A binder for this site has to grip a patchwork of exposed strand backbone, hydrophobic side chains and a few polar groups, each of which must give up its water and find a suitable partner. The target is a fimbrial-type adhesion domain-containing protein from Burkholderia, possibly just one domain of it, and the binder is a nanobody. All structures and binding outcomes here come from a predictive model, not from measurement.

Target sequence: MPPVSAGKLNQAGATAGDTGFNIGLSCQSGSNVYVTLTDLTDPSNTSTNLSLVPGSTASDVKLRILRNGNPVGFGPDSADPGNPNQWLVGPSSSTSSIPLSAQYVSTGRVTPGTVKGAATFTLSYQ

Starting nanobody: QVQLVESGGGSVQAGGSLRLSCAASGYISGLYLMGWFRQAPGKEREGVAALSIPMGSTYYADSVKGRFTVSLDNAKNTVYLQMNSLKPEDTALYYCAASSYLLFGDDPFYLYNYWGQGTQVTVSA

Modelled complex:
């Protein structure tokens, strides 16, 4: 993601740096594909704000992942049906990627520094 | 498991060029970031260049911008580091690395969980 000035993030809820990406998939056949994103730094996080990795130096800033322009919540590393914030991607036979975006989000008065976040994802075939 | 094997290191005079290769094998469809690190004697290992597979972005340390280029050959599952205009301070052991985590933000040089054995680059004055 490109760096963004703290001036664009100078009040709570401000966003910037929106960057599109795709998670490529090799899906198992014969099911629907569901996905959950997990905050690697805080696996108990079920909010839409991704925690910063230790060693990040910016303050009052986090990251969000967007699906169709809407923030997604994080959930446990589980393939169980009904896992928190799990969503349907599509049929496994026609699903080859998960299109998403990432953005910076302020949670207060941002101070400059590095912003680092990490997530994993878990597929569920239902 | 992922295995990374570097090649292409060697000795060169200042101003010269080298191209490093990193062949990846095993479960490579789960990799989201591939990159190059280096460690000079008596110094900490540092990030040099990285390529985000999901974002298609390339990243470079300030000390190598404009001189080094990272690229990926998907057909060969090989990441390259083209190093031009080499300087004596580029002398180091160069490592290929990869991450199976989705990494976000403005610094891509963390949380790499697969590492090669390294290839030596020596640049003489």
């Amino acid at each position: 993601m490109p760096p963004v000035s703290a001036g664009k993030l100078n009040q709570a809820g401000a966003t910037a740096g929106d960057t599109g990406f795709n998670i490529g998939l090799s899906c198992q056949s014969g099911s629907n594909v569901y996905v959950t994103l997990t905050d690697l730094t805080d696996p108990s996080n079920t909010s839409t704000n991704l925690s910063l990795v230790p060693g990040s130096t910016a303050s009052d800033v986090k990251l969000r992942i967007l699906r169709n322009g809407n923030p997604v919540g994080f959930g446990p590393d589980s393939a169980d049906p009904g896992n928190p914030n799990q969503w349907l991607v599509g049929p496994s036979s026609s699903t080859s990627s998960i299109p998403l975006s990432a953005q910076y989000v302020s949670t207060g008065r941002v101070t400059p520094g590095t912003v680092k976040g990490a997530a994993t994802f878990t597929l569920s075939y239902q | 498991q992922v295995q990374l094997v570097e090649s292409g290191g060697g000795s060169v005079q200042a101003g010269g060029s080298l191209r490093l290769s990193c062949a990846a094998s095993g479960y490579i469809s789960g990799l989201y970031l591939m990159g190059w690190f280096r460690q000079a004697p008596g110094k900490e290992r540092e990030g040099v260049a990285a390529l985000s597979i999901p974002m298609g972005s390339t990243y470079y340390a300030d000390s190598v911008k404009g001189r080094f280029t990272v690229s990926l050959d998907n057909a060969k599952n090989t990441v390259y580091l083209q190093m031009n205009s080499l300087k004596p301070e580029d002398t180091a052991l160069y490592y290929c690395a990869a991450s199976s985590y989705l990494l976000f933000g403005d610094d891509p040089f963390y949380l790499y969980n697969y590492w090669g054995q390294g290839t030596q680059v020596t640049v003489s004055a």

Both chains are numbered sequentially, with no antibody numbering scheme. In the starting model, the nanobody's CDR3 makes backbone hydrogen bonds with the target strand from Val115 to Ala119, while CDR1 touches target Phe121 and CDR2 lies by target Met1 and Phe21. All mutations are in the nanobody, and each mutant is built on, and compared with, the best design so far.

Leu103Tyr replaces a CDR3 leucine that rests against target Ala118. Predicted affinity falls. The tyrosine lies against target Lys116 instead, and binder Tyr110 loses both its contact with that lysine and its hydrogen bond to target Gly117. The larger ring probably crowds its neighbor out.

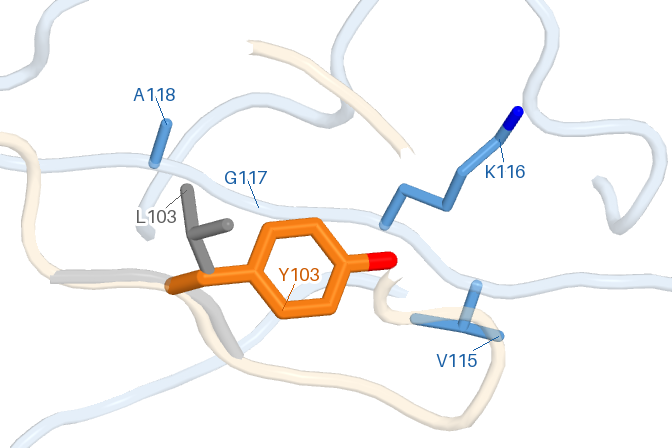
Leu103Tyr beside target Val115 to Ala118, with the old side chain in gray, the new one in orange and the target in blue. In every panel, a dashed line is a polar contact in that particular model; the text counts only contacts that most of the models share.

Leu103Lys puts a flexible, charged chain in place of the same leucine by target Ala118. This mutant is also a poorer predicted binder. The lysine only grazes target Gly117, so it seems to give up a small hydrophobic contact for nothing.

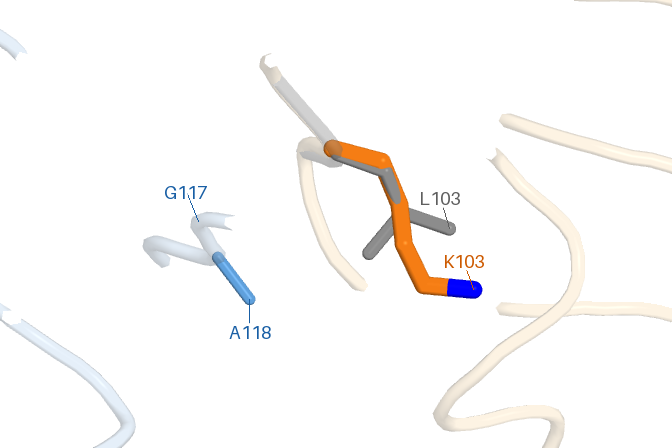
Leu103Lys with target Gly117 and Ala118.

Gly105Val adds a side chain to a CDR3 residue whose backbone hydrogen-bonds to target Met1. Predicted binding is about the same, and the glycine stays. The nanobody shifts: the valine meets target Lys116, binder Tyr27 reaches target Gly24, Phe121 and Leu123, and CDR2 loses contacts with target Met1, Thr19 and Phe21. Gains and losses appear to cancel.

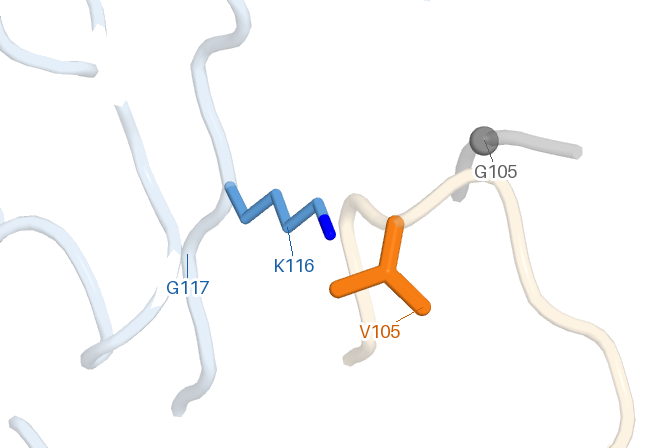
Gly105Val with target Lys116 and Gly117, the old binder overlaid on the new pose.

Leu102Thr, Gly105Met and Asp106Ile come together in CDR3. The original residues make backbone hydrogen bonds to target Ala119, Met1 and Val115 respectively, and the leucine also touches target Ile23. Predicted affinity falls sharply, and the model cannot place the nanobody reliably. The backbone pairing may be disrupted, but no single mutation can be blamed.

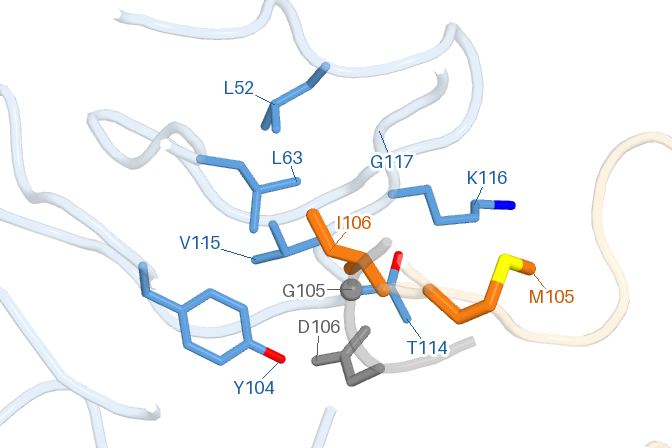
Asp106Ile and Gly105Met, overlaid on the earlier pose, near target Tyr104 and Thr114 to Gly117.

Leu111Thr makes a CDR3 residue that touches target Val53 smaller and more polar. It is predicted to diminish binding greatly, leaving no dependable pose. That one contact hardly explains so large an effect; the leucine may also support the loop's shape.

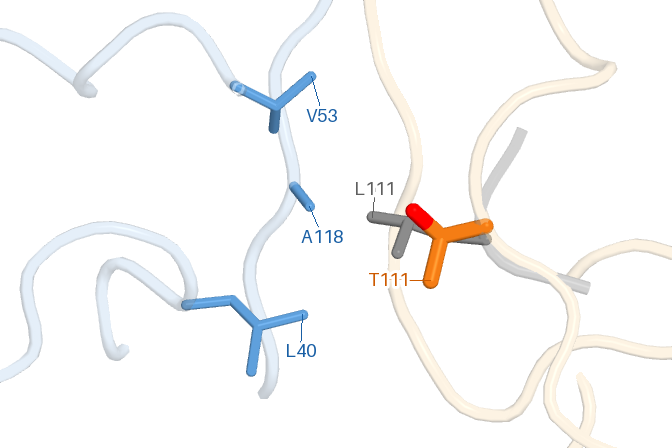
Leu111Thr with target Leu40, Val53 and Ala118.

The next mutant combines Tyr32Ile, Phe104Ile and Asp107Phe. Binder Tyr32 touches target Phe121, Asp107 forms a salt bridge with target Lys116, and Phe104 sits among target Phe21, Leu50, Leu63, Ile65 and Ala102. Predicted binding is far weaker, and the pose is uncertain. Underfilling that hydrophobic pocket is a plausible cause, though the mutations are not separated.

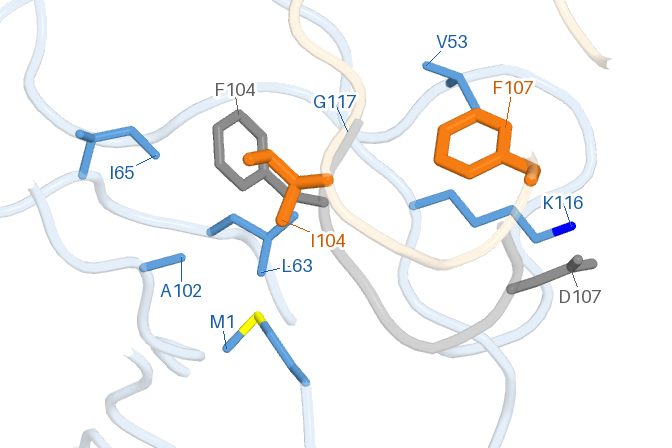
Phe104Ile and Asp107Phe near target Leu63, Ile65, Ala102 and Lys116.

Met55Phe changes a CDR2 residue lying against target Met1, Thr19 and Phe21. Predicted affinity rises greatly, and this becomes the best design so far. The phenylalanine keeps those contacts and adds target Gly20 and Ala102. A flat, rigid ring likely covers this largely nonpolar patch more fully than a flexible methionine.

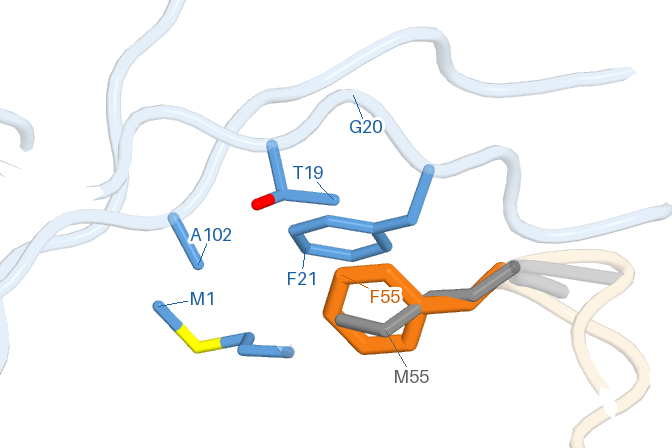
Met55Phe with target Met1, Thr19, Gly20, Phe21 and Ala102.

Ile28Thr alters a CDR1 residue with no lasting target contact. Predicted affinity is essentially unchanged, and the mutation is not kept. The threonine also stays clear of the target, which probably explains the indifference.

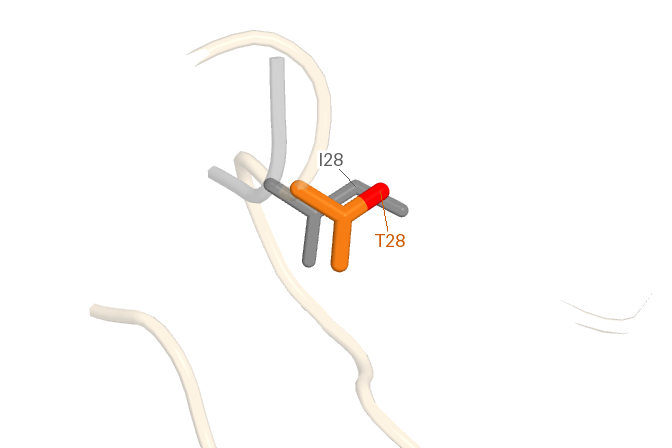
Ile28Thr, with no target residue near enough to draw.

Phe55Tyr, Leu102Phe and Leu111Val alter the ring by target Phe21 and the leucines touching target Ile23 and Val53, respectively. The result is a much poorer predicted binder with no well-defined placement. A buried hydroxyl, crowding by the new ring at 102 or a shortened side chain at 111 could each contribute.

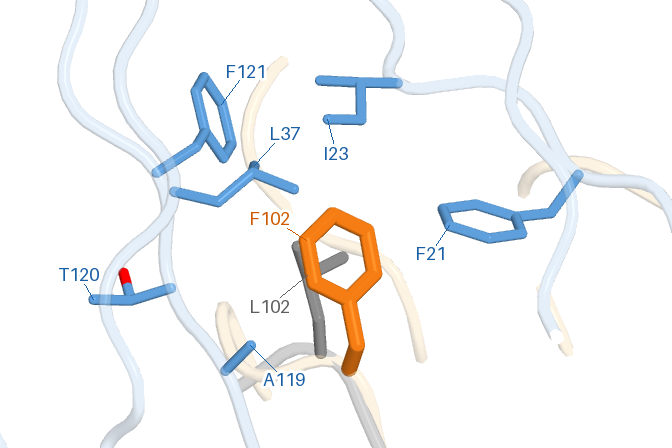
Leu102Phe near target Phe21, Ile23, Leu37, Ala119 and Phe121.

Tyr32His, Phe55Ala and Tyr101His replace rings that touch, in turn, target Phe121, the patch around Phe21, and Leu40 with Thr120. Predicted binding is much weaker. Binder Ala55 has no lasting contact, His32 merely brushes target Phe21, and His101 keeps only target Leu40. Binder Pro54 also loses its backbone hydrogen bond to target Asn22. Removing the ring at 55 probably matters, although the histidines may share the cost.

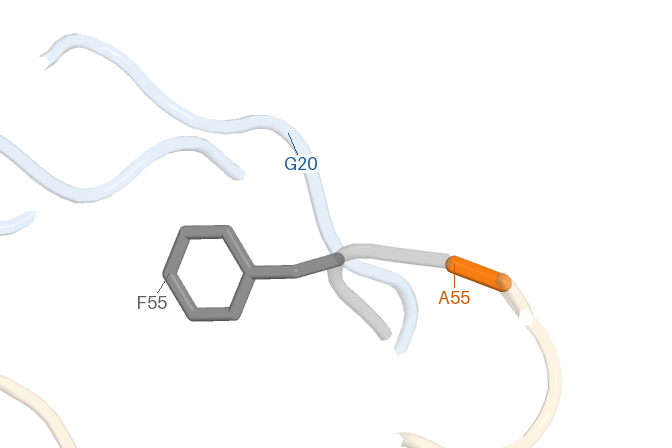
Phe55Ala with target Gly20, the old binder overlaid on the new pose.

Leu102Ile, Gly105Thr and Tyr110Gly change the residues paired with the backbone of target Ala119 and Met1, plus a tyrosine lying across target Val53, Lys116 and Gly117. Predicted affinity drops steeply, and no credible pose emerges. Glycine at 110 removes a broad contact surface and may loosen the loop, but its share of the loss is unknown.

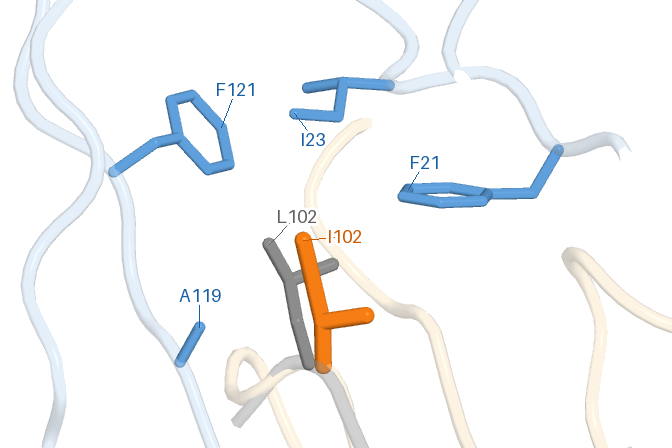
Leu102Ile with target Phe21, Ile23, Ala119 and Phe121.

Tyr101Asp, Leu102Asp and Tyr110Leu replace side chains that touch target Leu40, Ile23 and Val53, respectively. Together they are predicted to diminish binding severely, and the model settles on no clear arrangement. Burying adjacent carboxylates against hydrophobic surface is likely costly, and the lost ring at 110 may add to that.

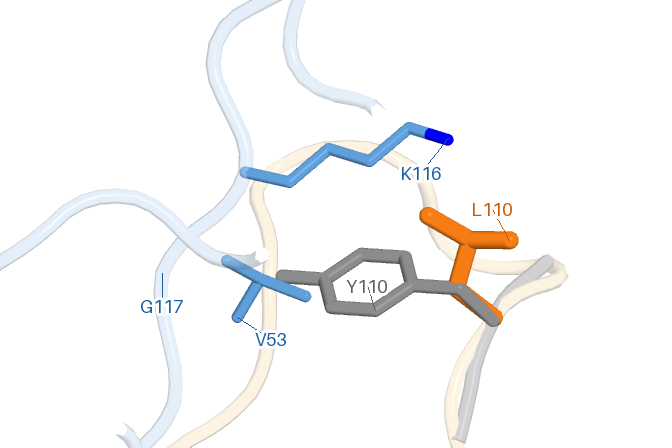
Tyr110Leu, overlaid on the earlier pose, with target Val53, Lys116 and Gly117.

Phe104Arg changes only the CDR3 ring in the pocket lined by target Phe21, Leu50, Leu63 and Ile65. This mutant is a far poorer predicted binder, without a trustworthy pose. Those side chains offer a charge no partner, so the pocket probably requires a nonpolar occupant.

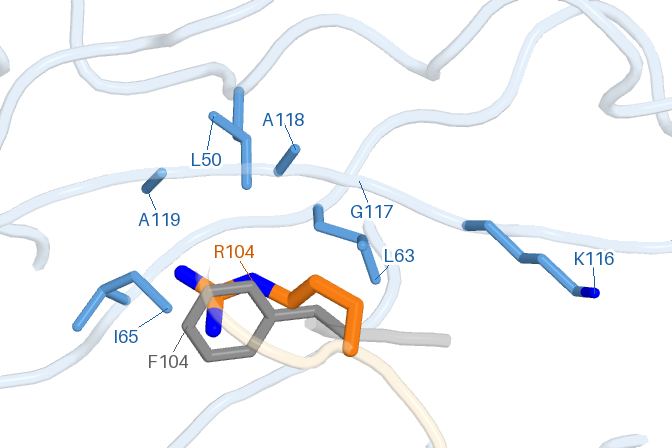
Phe104Arg near target Leu50, Leu63, Ile65 and Lys116 to Ala119.

Tyr32Gln, Asp106Asn and Tyr110Phe are made together. Binder Tyr32 touches target Phe121, Asp106 touches target Pro3 and Thr114 and hydrogen-bonds to Val115, and Tyr110 hydrogen-bonds to target Gly117. Predicted binding is stronger, making this the best design so far. Binder Asn106 keeps the bonds to Val115 and adds others to target Gly113 and Tyr104. Phe110 keeps the ring contacts without the hydrogen bond, and Gln32 only skims Phe121. The salt bridge from binder Asp107 to target Lys116 disappears, as does the contact of binder Leu111 with target Val53. An amide can donate hydrogen bonds to backbone carbonyls where a carboxylate cannot, which may explain the gain, but Asp106Asn is not tested alone.

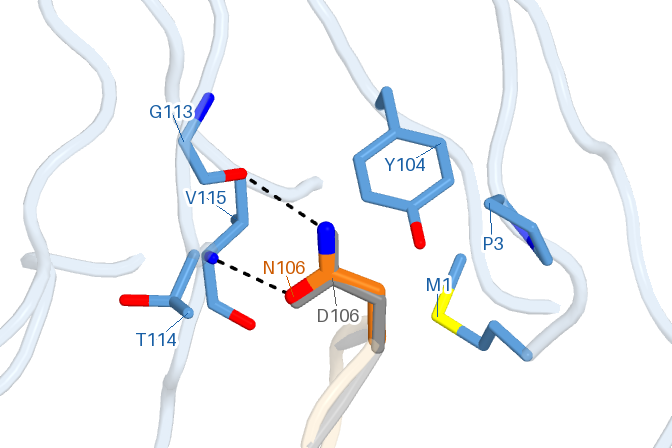
Asp106Asn with target Pro3, Tyr104, Gly113, Thr114 and Val115.

Leu33Ala, Ser52Asn and Tyr112Phe change a residue in each CDR, none in steady contact with the target. The combination is predicted to boost binding and becomes the best design so far. The new residues also stay off the target, though binder Leu111 regains target Val53. The contacts explain little here; an indirect effect on loop shape is possible.

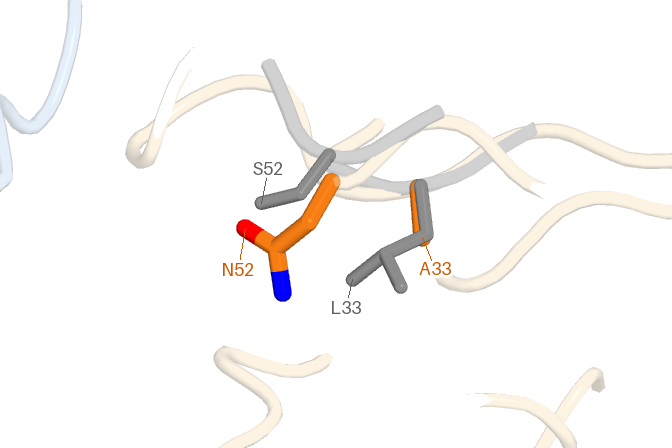
Leu33Ala and Ser52Asn, with no target residue near enough to draw.

Pro54Met, Phe104Asn and Leu111Ile replace the CDR2 proline by target Phe21 and Asn22, the ring in the hydrophobic pocket, and the leucine by target Val53. Predicted affinity falls a long way, and the placement becomes unreliable. A polar asparagine in the pocket is a likely cause, in line with the arginine result, though the other mutations may contribute.

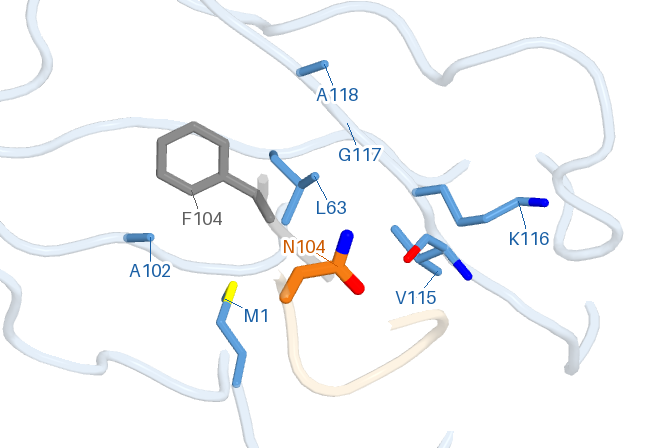
Phe104Asn, overlaid on the earlier pose, near target Leu63, Ala102 and Val115 to Ala118.

Phe55Trp, Leu102Tyr and Gly105Trp enlarge the ring by target Phe21, the leucine against target Ile23, Ala119 and Phe121, and the glycine bonded to target Met1. Predicted binding is far weaker, with no convincing pose. So much added bulk may keep the backbones from pairing, but the individual effects are unknown.

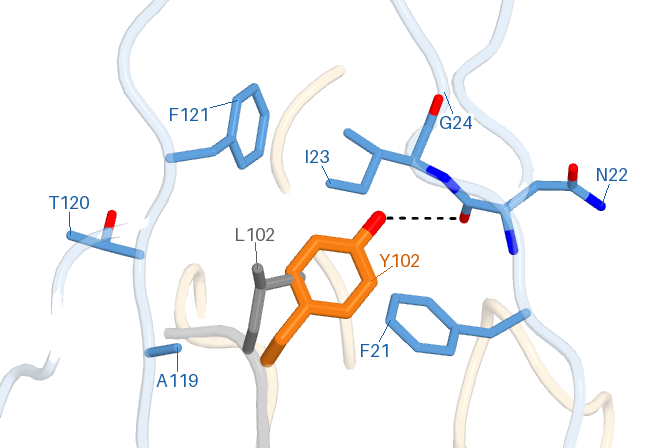
Leu102Tyr near target Phe21 to Gly24 and Ala119 to Phe121.

The best design overall carries Tyr32Gln, Leu33Ala, Ser52Asn, Met55Phe, Asp106Asn, Tyr110Phe and Tyr112Phe. It is a far better predicted binder than the starting nanobody, and its interface is modelled with confidence.

Final nanobody: QVQLVESGGGSVQAGGSLRLSCAASGYISGLQAMGWFRQAPGKEREGVAALNIPFGSTYYADSVKGRFTVSLDNAKNTVYLQMNSLKPEDTALYYCAASSYLLFGNDPFFLFNYWGQGTQVTVSA

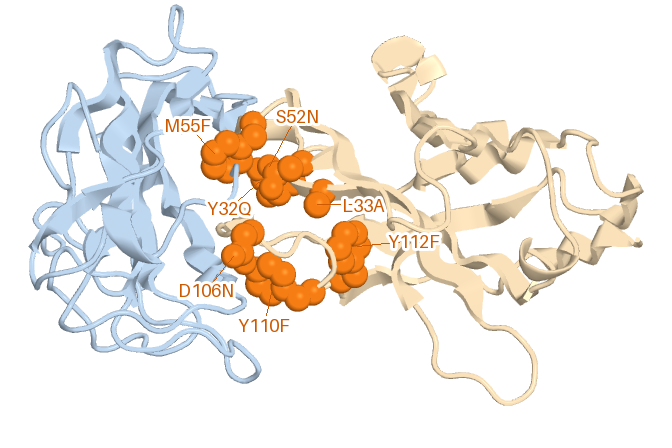
The final complex, with the target in pale blue, the binder in pale orange and the side chains that differ from the start as orange spheres.

Against this target, the predictions favor a CDR3 that pairs its backbone with target Val115, Gly117 and Ala119 and sets hydrophobic side chains alongside. The clearest preferences are phenylalanine at binder 104, in the pocket by target Phe21, Leu50 and Ile65, and phenylalanine at binder 55, over target Thr19 to Phe21. Leucine is favored over the alternatives tried at binder 103 and 111. With less certainty, because they change only in combinations, the predictions favor leucine at 102, aromatic rings at 101 and 110, and a neutral amide at 106 facing the target backbone. Glycine suits 105, although valine is tolerated in a shifted pose. The salt bridge to target Lys116 and the hydroxyl at binder 110 appear dispensable, and loop residues off the interface are worth varying. The predictions argue against charged or polar groups at the hydrophobic contacts, stripping the rings from binder 55, 104 or 110, and adding bulky aromatics at binder 102 or 103.